# Side-chain replacements in a nanobody against a DUF302 protein

The target was a DUF302 domain-containing protein from Gammaproteobacteria: MYCVMTTEKTFEQACEALSITVTSIPFGVLHIHDLGATLRSKGFDFAEECRVFEVCGPGDASRVLAADMRLNMALPCRISVFTEQGQVKIGMIEPVYLLSCLTDDAAIQTVAAEVQAKLTRAIEQAAQ

The starting binder was a nanobody (VHH): QVQLQESGGGLVQPGGSLRLSCAASGSISSLFAIGWYRQVPGKERELVATIARSGYTHFADSARGRFTISRGNAKNTVYLQMNNLKPEDTAVYYCWSQKNMVNSEQTWGQGTQVTVSS

The site combined a helical surface, including target E16, S19, I20 and T23, with a neighbouring strand running from target G28 to I32. The nanobody's CDR1 and CDR2 lay against the helix, assisted by framework residues, while CDR3 reached across to the strand. Residues are numbered sequentially along each chain, not by an antibody scheme.

All structures and effects were computed, by comparing predicted interfaces, and none was measured. Each mutant was made from the best design so far, called the reference, and judged against it.

## Q106T

The CDR3 replacement Q106T left the modelled interaction essentially unchanged. Glutamine had only grazed target T23, and threonine found no steady partner, suggesting a peripheral position. The starting design remained the reference.

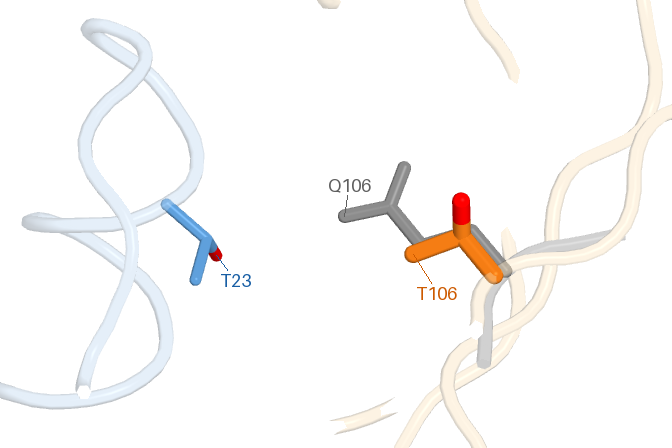
Q106T beside target T23, with the old side chain in gray, the new one in orange and target residues in blue. Dashes in these pictures mark polar contacts in a single prediction; the description keeps to bonds found in a majority of the models.

## T50L

T50L, in CDR2, brought a predicted loss and was dropped. Both side chains rested against target I20, but binder H58 lost contact with target T21, and binder M101 lost its backbone hydrogen bond to target S19. The larger leucine may have disturbed the surrounding fit.

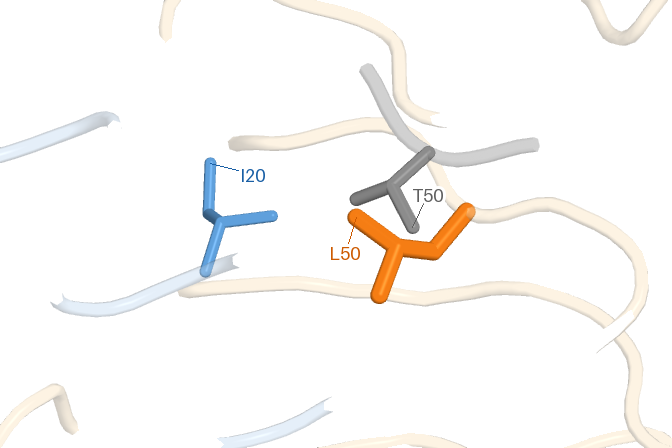
T50L beside target I20.

## Y56S

The CDR2 mutant Y56S came out about level in the prediction and was not kept. Tyrosine had covered target K9, A17 and I20; serine instead hydrogen-bonded to target E16. The nanobody shifted, bringing its A33 and Q98 against the helix while its L47 and H58 lost contacts. These changes apparently offset each other.

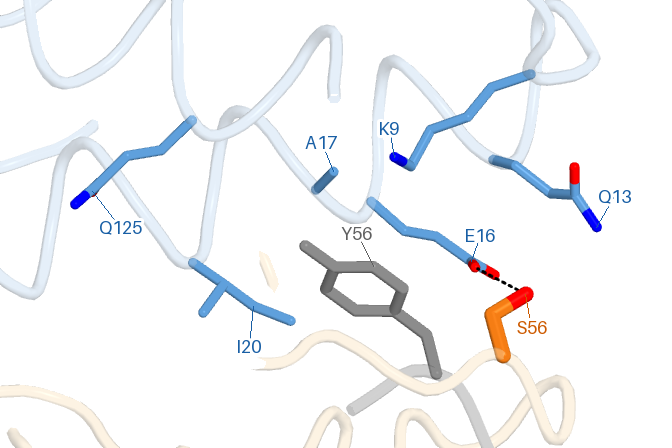
Y56S with target K9, E16, A17, I20 and nearby residues.

## M101N

Replacing M101 in CDR3 with asparagine made little predicted difference, and methionine stayed. It had touched target E16, S19, I32 and F53, with a backbone hydrogen bond to S19, whereas asparagine merely brushed target S19, V29 and I32. The contacts did not explain why this cost so little.

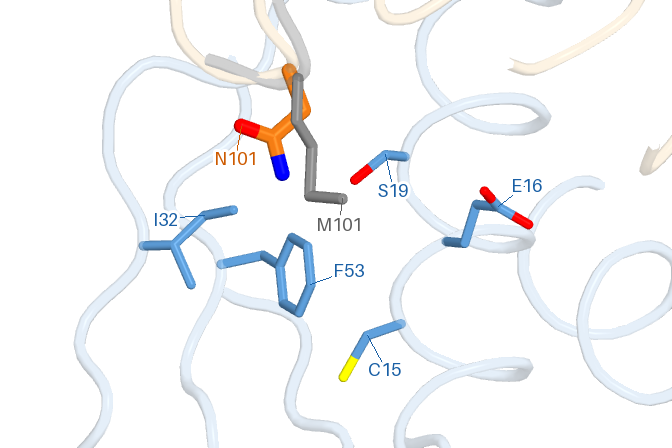
M101N with target C15, E16, S19, I32 and F53.

## M101L

M101L scored below the reference. Leucine lay against target S19, V29 and I32, giving up target E16 and F53 and the backbone hydrogen bond. Since asparagine had been tolerated, lost contacts alone were an unlikely cause; leucine's bulky, branched end may have fitted awkwardly between helix and strand.

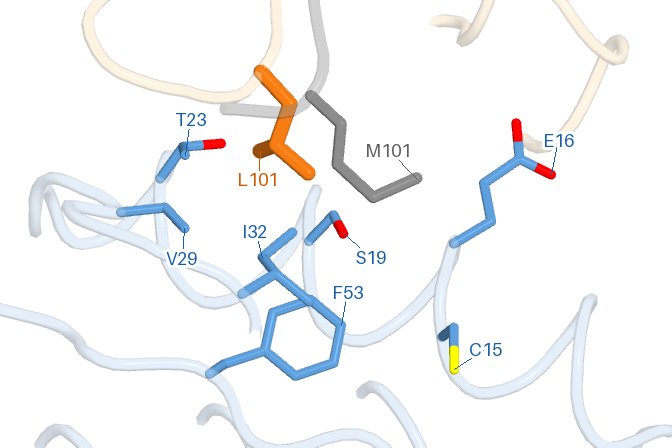
M101L amid target residues including E16, S19, V29, I32 and F53.

## S54A

With S54A in CDR2, the modelled interaction got weaker. The serine hydroxyl had hydrogen-bonded to target E16, which alanine scarcely reached. Leaving that carboxylate without its polar partner probably accounted for the loss, and serine was retained.

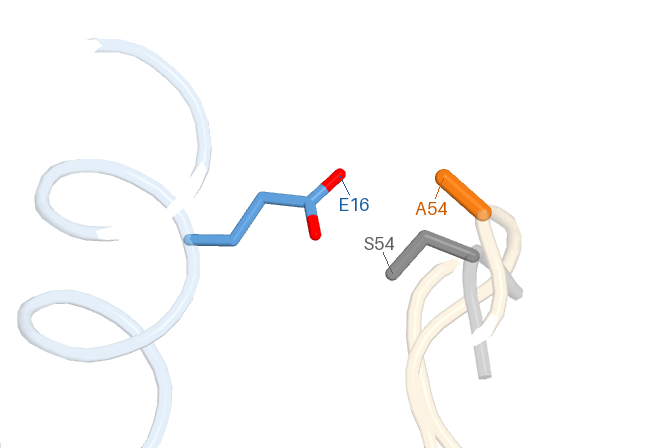
S54A beside target E16.

## A52V

A52V, also in CDR2, produced a large predicted gain and became the reference. Alanine had touched only target E16, while valine reached I20 as well. Elsewhere, binder Q98 gained a hydrogen bond to target T23. Residues four apart share a face of a helix, and valine's extra methyl groups plausibly filled space between these successive turns.

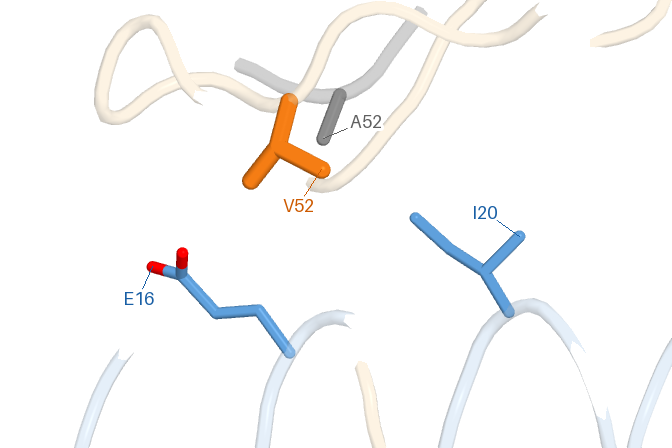
A52V with target E16 and I20.

## S54R+V102D

The double mutant S54R+V102D came out ahead in the prediction, and both replacements joined A52V in the reference. Arginine exchanged serine's hydrogen bond for a salt bridge with target E16 and extended to target E12. In CDR3, binder position 102 moved its contact from target I32 to V29. Binder M101 gained target C15, although some packing was lost, including that of binder V52 against target I20. A positive side chain suited the acidic patch chemically, but neither replacement was tested alone, so the credit could not be assigned.

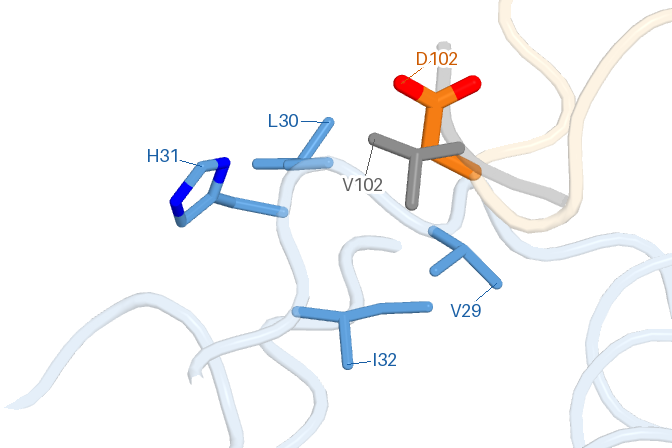
V102D with target V29, L30, H31 and I32.

## F32L

The CDR1 replacement F32L weakened the modelled interaction and was set aside. Phenylalanine had spanned target E16 and S19, whereas leucine kept only E16. Binder Y56 also came away from target A17 and I20, and new contacts, including a salt bridge from binder R53 to target E16, did not compensate. A broad ring may have helped seat the neighbouring loop.

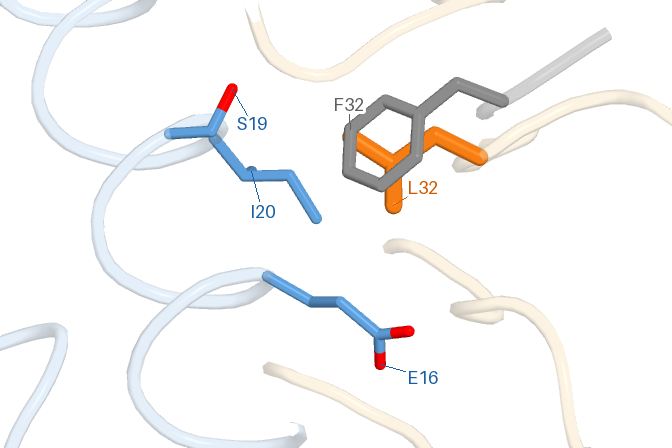
F32L with target E16, S19 and I20.

## Y56R

Y56R scored far below the reference. Tyrosine's packing against target K9, A17 and I20 disappeared, and arginine placed its positive charge near that same lysine. Binder R54 also lost touch with target E12. Because serine had been tolerated here, albeit in an earlier background, charge repulsion seemed a likelier explanation than removal of the ring alone.

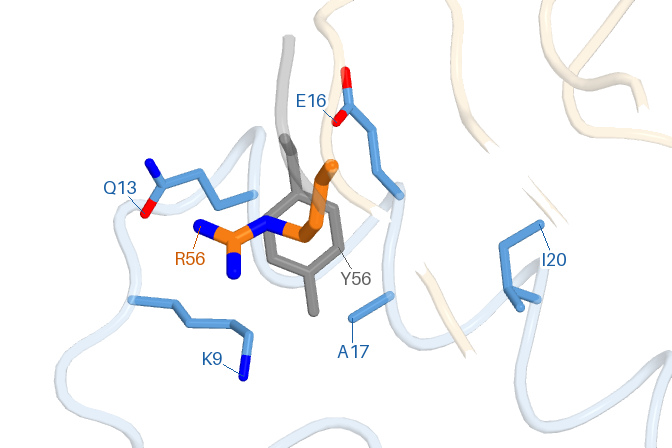
Y56R with target K9, Q13, E16, A17 and I20.

## Y56D

Y56D came out behind in the prediction, so tyrosine stayed. Aspartate hydrogen-bonded to target Q13, but it lacked the ring's contacts and sat close to the negative charge of target E16. With a target lysine and glutamate both within reach, this position apparently exposed either charge to repulsion.

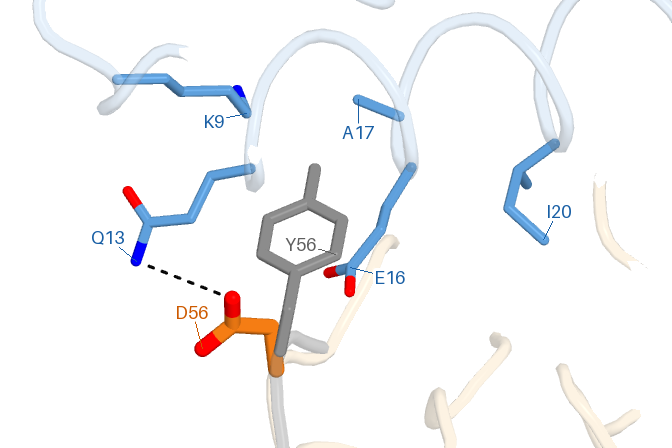
Y56D with target K9, Q13, E16, A17 and I20.

## F32W

F32W scored on a par with the reference and was not adopted. Tryptophan covered target E16 and S19 as phenylalanine had. CDR3 gained hydrogen bonds to the target strand, while binder Q98 lost its bond to target S19. Taken with F32L, this suggested that an aromatic face was useful here but that enlarging it added little.

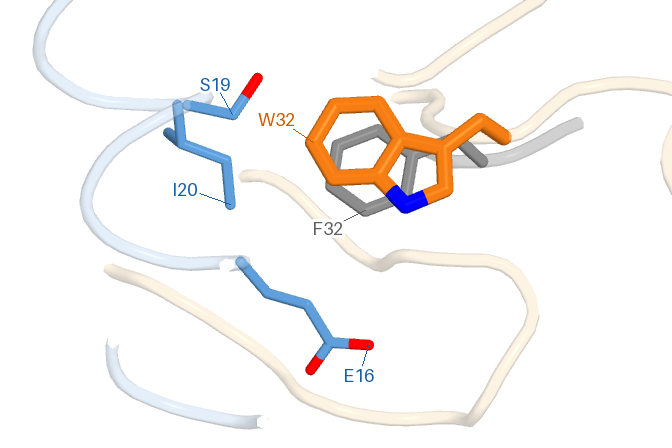
F32W with target E16, S19 and I20.

## D102T

The modelled interaction got stronger with D102T, which was carried forward. Aspartate had touched only target V29; threonine lay along V29, L30, H31 and I32. Next door, binder N103 regained the main-chain hydrogen bond to target V29 seen in the starting design. Threonine is uncharged and favors an extended backbone, which may have helped CDR3 align with this largely hydrophobic strand.

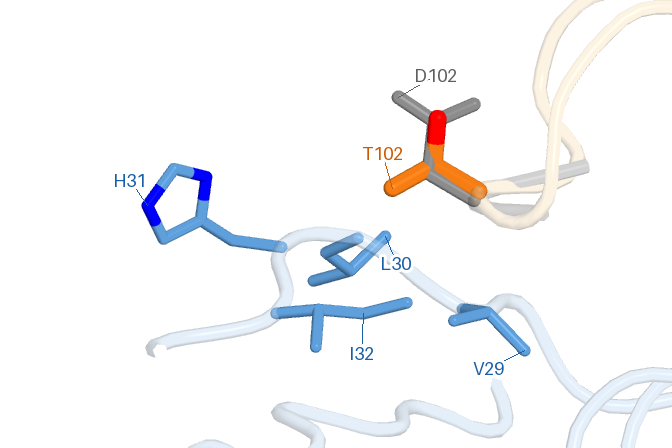
D102T with target V29, L30, H31 and I32.

## V52E+Y56F

V52E+Y56F caused a large predicted loss and was discarded. The original valine had contacted target E16 and I20, and the tyrosine target K9, A17 and I20. The mutant could not be placed reliably on the target, so its contacts were unknown. Repulsion between the new glutamate and target E16 was plausible, but could not be separated from removal of the tyrosine hydroxyl.

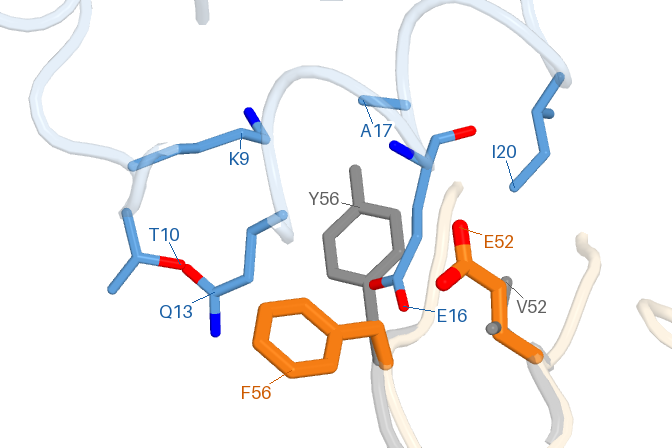
V52E+Y56F laid onto the earlier design's pose, near target K9, E16, A17 and I20.

## N103S

The CDR3 mutant N103S fell behind the reference in the prediction. Serine preserved the contacts with target G28 and V29, including hydrogen bonding to the V29 backbone, but lacked asparagine's bonds to target T23 and the backbone of target F27. Binder Q98 also lost its bond to target T23. Serine was probably too short to link helix and strand as the amide had.

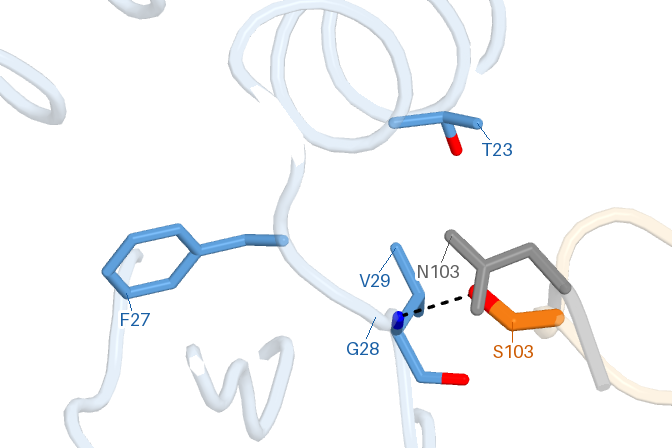
N103S with target T23, F27, G28 and V29.

## The final design: A52V+S54R+V102T

The best design was the D102T mutant, which differed from the start by A52V+S54R+V102T. It scored far above the starting nanobody, and its interface was predicted with confidence.

Its sequence was: QVQLQESGGGLVQPGGSLRLSCAASGSISSLFAIGWYRQVPGKERELVATIVRRGYTHFADSARGRFTISRGNAKNTVYLQMNNLKPEDTAVYYCWSQKNMTNSEQTWGQGTQVTVSS

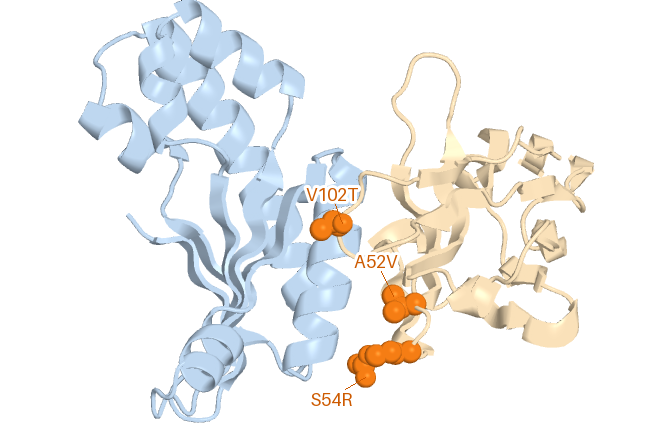
The final complex, with the target in pale blue, the binder in pale orange and the side chains changed by A52V+S54R+V102T as orange spheres.

## What the predictions favored

On the target helix, the predictions favored a close fit around E16 and I20. Valine at binder position 52 gave the clearest gain, whereas leucine in place of binder T50 was unfavorable, so added bulk helped only in certain places. Binder position 32 preferred an aromatic ring to leucine. Position 54 appeared to need a polar partner for target E16, with arginine present in the best design, although its contribution was never isolated. Position 56 accepted tyrosine or serine.

Along the target strand, the predictions favored uncharged threonine over aspartate at binder position 102, and asparagine over serine at 103, where the amide bonded to both target T23 and the target backbone. Binder position 101 accepted methionine or asparagine but fared worse with leucine.

The main things to avoid were a charge of either sign at binder position 56 and the removal of hydrogen-bonding groups at 54 or 103. An acid at binder position 52, next to target E16, was also suspect, though only on the evidence of a double mutant.